Nanobody substitutions at the surface of a CdiI immunity protein

The nanobody covered a mixed surface on its target, a CdiI immunity protein domain-containing protein, where helices, strands and loops presented aromatic and other nonpolar side chains among many acidic ones. All structures and binding outcomes described here were computed, not measured.

Target sequence: MGFEGAVWRLMRQEELLGEIVIDEADFPWLNGRFVPTPTFSEVKPWFDASLALMEAEEYEQFDHAYERIADTLSLVAPSGPVAEFLLHISDDRAWFRWSDEPFGDG

Starting nanobody: QVQLQESGGGLVQAGGSLRLSCTTSGFTSRYYIVSWFRQAPGEEREFVGAIPLFDGDTDYADSVKGRFTISRDNAKNTFYLQMNSLKTEDTAVYYCAADYLLRQTVRRPEEYNYWGQGTQVTVSS

Here is the predicted structure of the unmutated complex.
């Protein structure tokens, strides 16, 4: 409800890789249209690979493949960067879950 | 291998409370979601509520919202379903289930590969 129309940004350091324009919140996911920059092509294979592993239920391999996304990229809400995220991108759609707190009891 | 085991079921009077436990093992990452389902005799399994390991936010079926609460104890790898203001229509076998948070929907039983054996809850009037 309060998220519709918000623009989230996928970043590599200071470089914008794409924007997510939120159009639906359907637990557990925040969903939107993904609008890539040309640079997104450099990381698109990471998202394609992780999604394929997820669909194949190759969970250990998914966890490993997803580390590159989690460690290299950042997701920025309108209010600022989030601590952790699980993000899937396919074609012009993105769906994700995020946390403002780092994982673990730290 | 993910394993789940429910406990805490029993007989309770309408208006009463009961807490179910789901003891888990084998989660290898934070990308799992744990959900509770229930099945009354002759009915399909019905979504009750869900909690992702990722952030611990929760969602509930409308029929139980405000009466049931899911929580977790990370130290014990245990999830709880606190059931308050119980009604006779809450009588069912309650199941906990888990899988990776991969599907766009979490309310359908077919989205889950790992299940407990179930625990009976009977609410008498």
């Amino acid at each position: 409800m309060g998220f519709e129309g918000a623009v989230w940004r996928l970043m590599r350091q200071e470089e914008l890789l794409g924007e997510i324009v939120i159009d639906e919140a359907d637990f557990p996911w925040l969903n939107g249209r993904f609008v890539p920059t040309p640079t997104f092509s450099e990381v698109k294979p990471w998202f394609d690979a992780s999604l394929a592993l997820m669909e194949a239920e190759e969970y250990e391999q998914f966890d490993h493949a997803y580390e590159r996304i989690a460690d290299t990229l950042s997701l920025v809400a309108p209010s600022g960067p989030v601590a952790e995220f699980l993000l899937h991108i396919s074609d012009d759609r993105a769906w994700f879950r995020w946390s403002d707190e780092p994982f673990g009891d730290g | 291998q993910v394993q789940l085991q429910e406990s805490g079921g029993g007989l309770v009077q309408a208006g009463g409370s009961l807490r179910l436990s789901c003891t888990t093992s084998g989660f290898t990452s934070r990308y799992y979601i744990v959900s509770w389902f229930r099945q009354a005799p002759g009915e399909e399994r019905e979504f009750v509520g869900a909690i992702p390991l990722f952030d611990g936010d929760t969602d509930y079926a409308d029929s139980v919202k405000g009466r049931f609460t899911i929580s977790r104890d990370n130290a014990k790898n245990t999830f709880y379903l606190q059931m308050n203001s119980l009604k006779t229509e809450d009588t069912a076998v309650y199941y906990c289930a888990a899988d990776y948070l991969l599907r766009q929907t979490v309310r359908r039983p077919e989205e889950y590969n790992y299940w407990g054996q179930g625990t009976q809850v009977t609410v008498s009037s």

Numbering ran sequentially along each chain, without an antibody scheme. Each variant was made from the best design so far, called the baseline, and compared with it.

1. Substituting L to F at position 102 in CDR3 made predicted binding stronger. Leucine had rested against target M54 and Y59, whereas phenylalanine met L51, M54, E55 and H88 and made a backbone hydrogen bond to W95. The ring probably fitted well between helix and strand. This variant became the baseline.

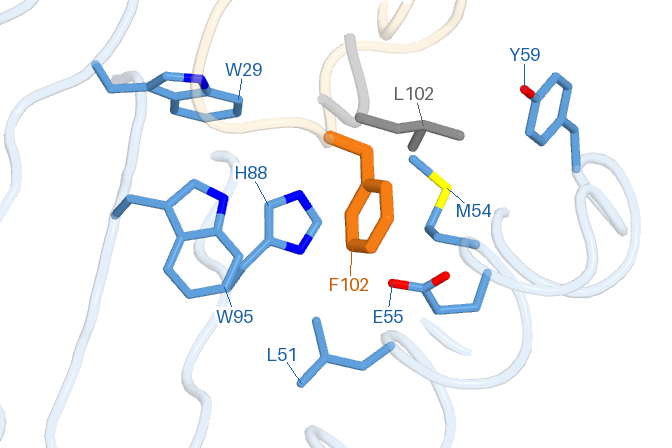
L to F at position 102, with the old side chain gray, the new one orange, and target residues including L51, M54 and H88 blue. In every panel, a dashed line is a polar contact in that particular model; the text goes by what most predictions agree on, which may be fewer bonds.

2. With D to P at position 57 in CDR2, the variant ranked lower. Proline kept the contact with target F27 but lost aspartate's salt bridge to R97, and the nanobody shifted. Either the missing charge or proline's rigid backbone could have been responsible.

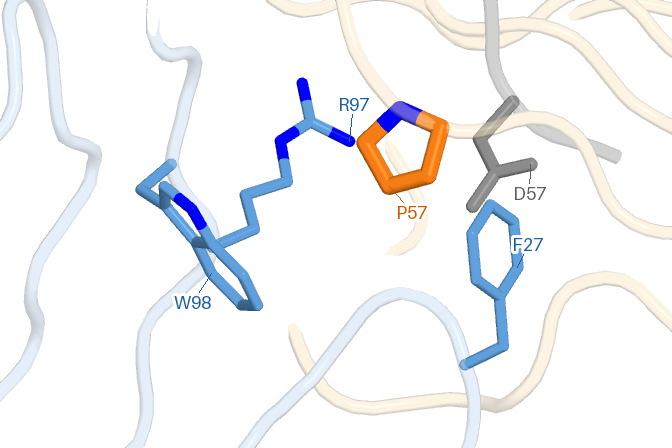
D to P at position 57, beside target F27 and R97.

3. Changing F to V at position 102 weakened predicted binding. Valine still touched target M54 and H88 and kept the backbone bond to W95, but was apparently too short to reach L51 and E55.

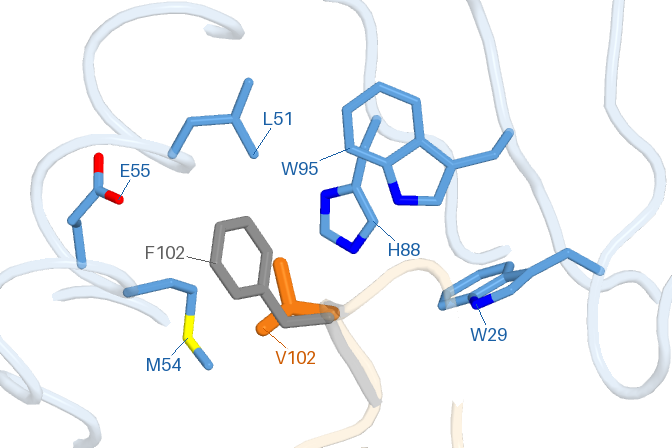
F to V at position 102, near target L51, M54 and E55.

4. A variant combining Y to E at position 31, L to F at 101, Q to L at 104 and V to T at 106 ranked far lower. It could not be placed reliably on the target, so the cause remained uncertain. One plausible problem was a negative charge where binder Y31 had lain against target F62, Y66 and L86.

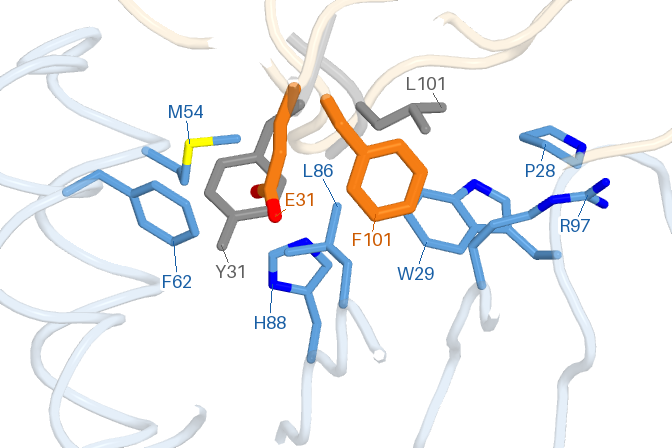
L to F at position 101 and Y to E at 31, overlaid on the baseline pose near target W29, F62 and L86.

5. Together, R to W at position 30, A to Y at 50, D to W at 55 and V to M at 106 made binding far less likely, by the model. No dependable arrangement of the complex emerged. Binder R30 and D55 had formed salt bridges with target E84 and R97, respectively, which tryptophan could not replace, although added bulk may also have mattered.

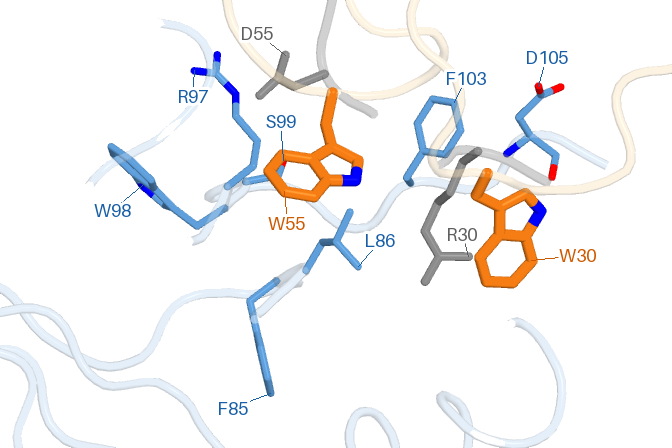
D to W at position 55 and R to W at 30, overlaid on the baseline pose near target R97 and F103.

6. The substitution F to S at position 54 in CDR2 was inferior by the score. The ring had spread across target E84, F85, R97, W98 and S99, while serine met only F103. Reduced packing was a likely explanation.

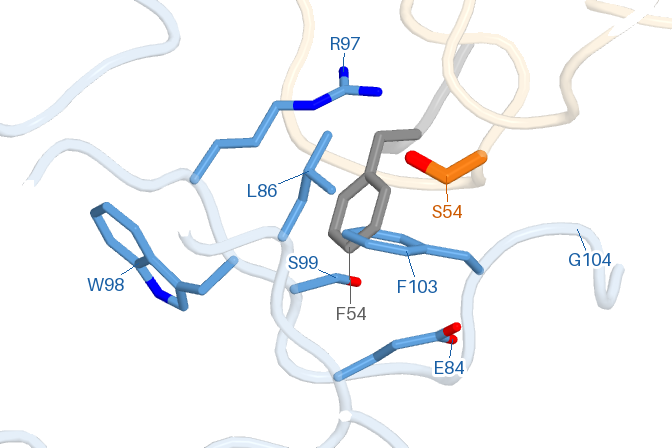
F to S at position 54, near target E84, R97 and F103.

7. Predicted binding was stronger after L to G at position 53 in CDR2. Leucine had only grazed target F103, and glycine made no lasting contact. Elsewhere, binder S29 gained packing against target Y59, and both S29 and the binder's R30 backbone formed hydrogen bonds to target D63, while some CDR3 contacts disappeared. Glycine's flexibility may have let the loops settle differently. The substitution was kept.

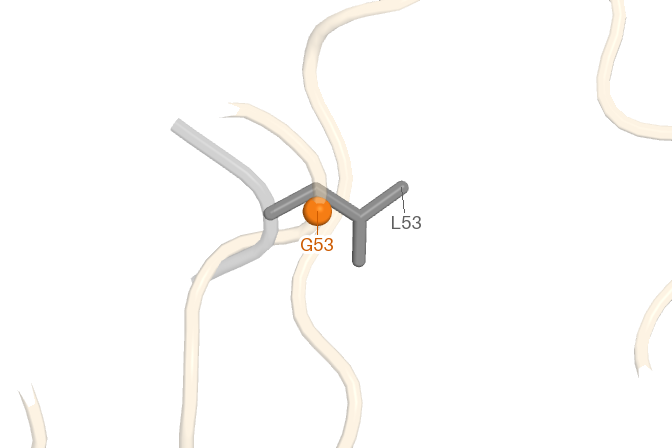
L to G at position 53, with no target residue near enough to show.

8. Pairing Y to F at position 31 in CDR1 with P to V at 52 in CDR2 gave a variant that ranked higher and became the baseline. The new ring retained target F62, D63 and L86 and exchanged Y66 for F103, while valine added target R97 to the existing F27 contact. Binder R30 also reached target D105, and binder Y32 and framework R72 hydrogen-bonded to the backbone of target G106. Neither substitution could be credited alone.

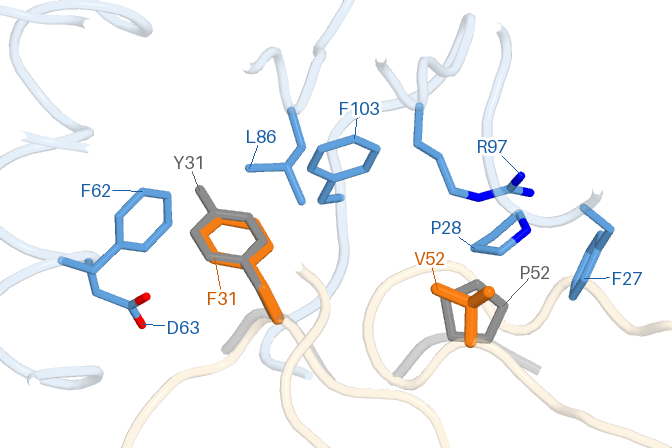
Y to F at position 31 and P to V at 52, among target F27, F62, L86 and R97.

9. The combination of Y to F at position 32, G to N at 53, F to V at 54 and F to V at 102 ranked lower. Position 32 lost its hold on target G106, position 54 lost L86 and R97, and packing at 102 shrank to target M54. Valine at 102 had been unfavorable alone, so it probably contributed.

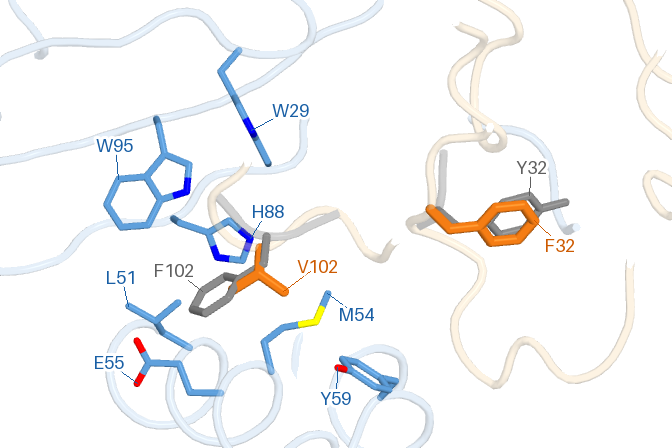
F to V at position 102 and Y to F at 32, with target M54, Y59 and H88.

10. With S to K at position 29 in CDR1 and F to S at 102, predicted binding was much weaker. Lysine replaced a hydrogen bond to target D63 with a salt bridge, but neighboring binder R30 lost its bonds to target D63 and G104. Serine at 102 retained only target M54, suggesting that a small polar residue suited this largely nonpolar site poorly.

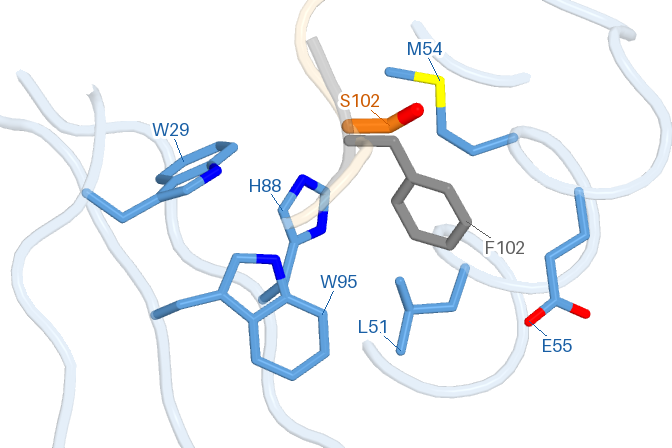
F to S at position 102, near target M54, H88 and W95.

11. Exchanging Y to W at position 100 in CDR3 made the nanobody less likely to bind, by the model. Tryptophan kept the packing against target Y59, hydrogen-bonded to it and reached M54, while binder R72 lost its bond to target G106. The local contacts did not explain the decline.

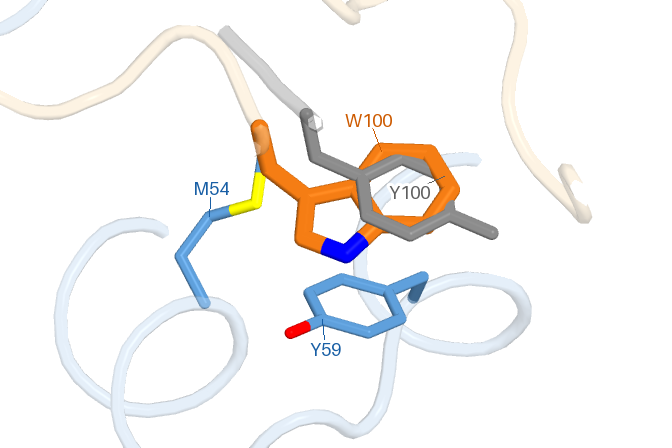
Y to W at position 100, beside target M54 and Y59.

12. A variant carrying S to D at position 29 and F to S at 31 was far inferior by the score. Aspartate lost serine's hydrogen bond to target D63 and may have been repelled by its like charge. Removing the ring at 31 gave up packing against target F62, D63 and F103 and left only a faint contact with L86.

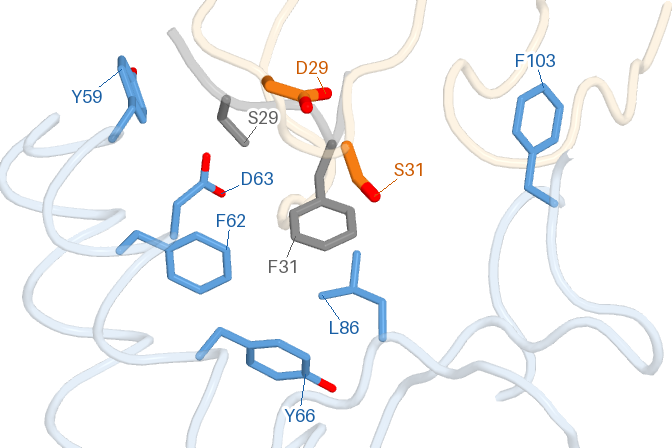
F to S at position 31 and S to D at 29, near target F62, D63 and L86.

13. On its own, F to V at position 54 left predicted binding about the same, and the baseline stood. Valine gave up target L86 and R97 but packed against F103 and G104 and preserved the bond between its backbone and that of G104. In this setting, a smaller nonpolar side chain seemed sufficient.

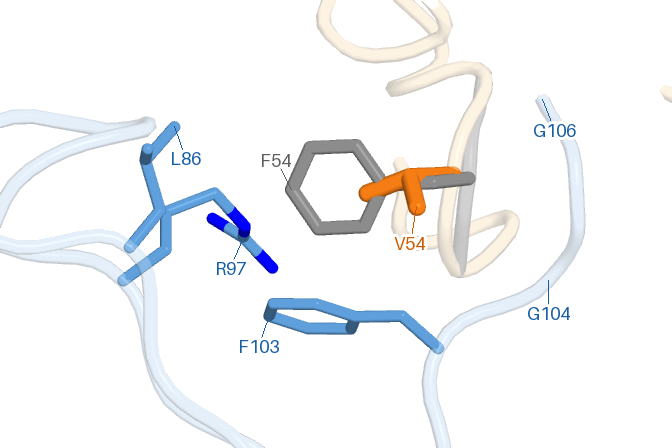
F to V at position 54, beside target R97, F103 and G104.

14. The variant with F to L at position 54 and Q to W at 104 ranked lower. Leucine kept target F103 and the G104 backbone bond, and tryptophan lay against target W95, whereas glutamine had merely brushed W29. However, CDR1 lost contacts with target F103, G104 and D105, which may have outweighed the new packing.

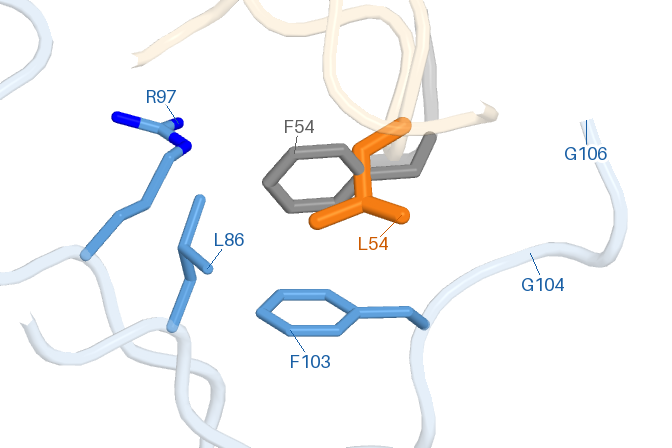
F to L at position 54, near target F103 and G104.

15. Predicted binding was weaker for G to N at position 53, F to I at 54, F to V at 102 and E to A at 111. Positions 53 and 111 had little or no target contact before or after, and isoleucine kept target F103 and G104 while losing L86 and R97. Valine at 102 again packed only against target M54, making it a likely contributor.

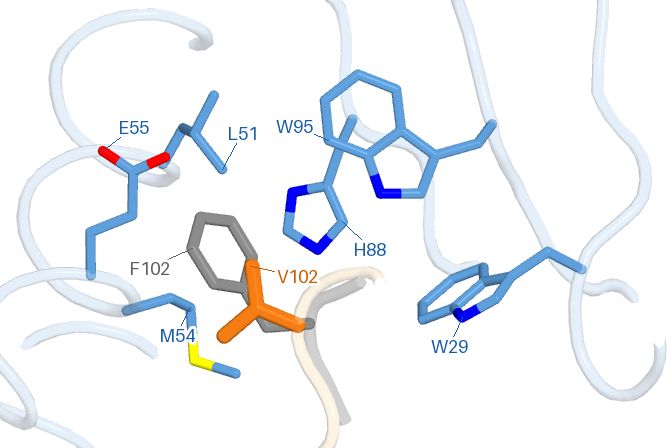
F to V at position 102, with target L51, M54 and W95.

16. Combining T to V at position 28, R to A at 30, F to M at 54 and R to Q at 103 produced a variant that ranked far lower. Alanine kept the backbone bond to target D63 but lost E84, G104 and D105. Methionine lost the backbone bond to target G104, and glutamine traded a salt bridge with target E55 for a hydrogen bond to N31. The nanobody also moved, and no single cause could be separated.

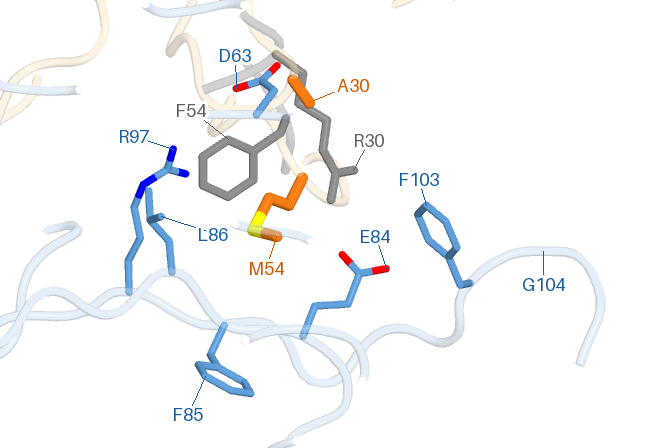
R to A at position 30 and F to M at 54, near target D63, E84 and G104.

17. A variant with Y to F at position 32, F to V at 54, T to K at 105 and E to A at 111 was superior by the score and became the baseline. Threonine had scarcely reached target D26, whereas lysine formed salt bridges with E24 and D26. Binder F32 still lay against target G106 without the hydrogen bond, binder V54 kept target F103 and G104, and position 111 remained out of contact. Binder I33 and L101 also gained packing against target P28. Charge pairing was a plausible explanation, but lysine was not tested alone.

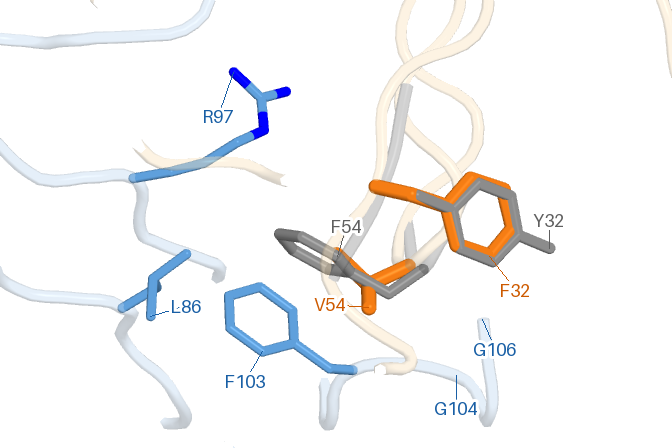
F to V at position 54 and Y to F at 32, beside target F103, G104 and G106.

18. After F to L at position 102, the ranking was essentially unchanged, and phenylalanine stayed. Leucine retained target M54, H88 and the W95 backbone bond but lost packing against L51, E55 and W95. The ring's earlier advantage therefore seemed to depend on the surrounding interface.

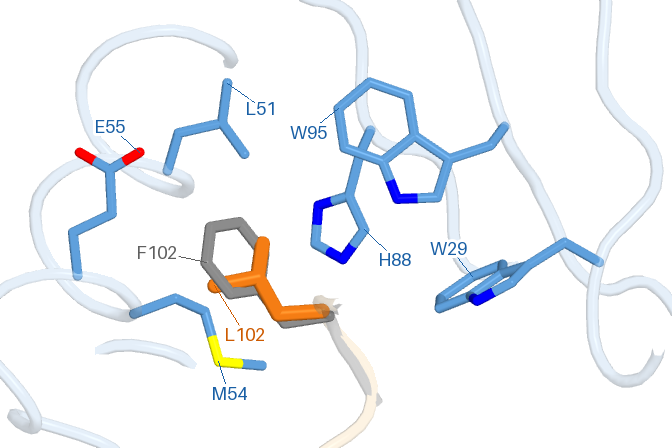
F to L at position 102, near target M54, H88 and W95.

The best design was variant 17, which ranked far higher than the starting nanobody and had a confidently predicted interface. It carried the substituted residues F31, F32, V52, G53, V54, F102, K105 and A111.

Final sequence: QVQLQESGGGLVQAGGSLRLSCTTSGFTSRFFIVSWFRQAPGEEREFVGAIVGVDGDTDYADSVKGRFTISRDNAKNTFYLQMNSLKTEDTAVYYCAADYLFRQKVRRPEAYNYWGQGTQVTVSS

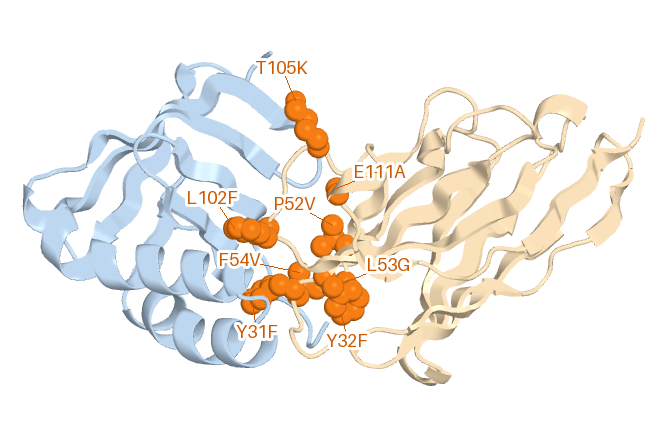
The whole final complex, with the target pale blue, the nanobody pale orange and the side chains that differed from the start as orange spheres.

The predictions favored nonpolar packing bordered by complementary charges. In CDR3, this meant phenylalanine at 102, or leucine in the final setting, against target M54 and H88. Beside it, binder L101 covered target P28, W29 and L86, and tyrosine was preferred to tryptophan at 100. In CDR1, the favored designs placed a ring at 31 against target F62 and L86, while binder S29 and R30 hydrogen-bonded to target D63. In CDR2, they had glycine at 53 and valine or phenylalanine at 54, whose backbone paired with target G104. Binder D55 and D57 matched the positive charge of target R97, and binder K105 matched target E24 and D26.

The predictions disfavored valine at 102, serine at 54 and proline at 57, each tested alone. Combinations that put polar residues at 31 or 102, or replaced binder R30, gave the largest losses in predicted binding.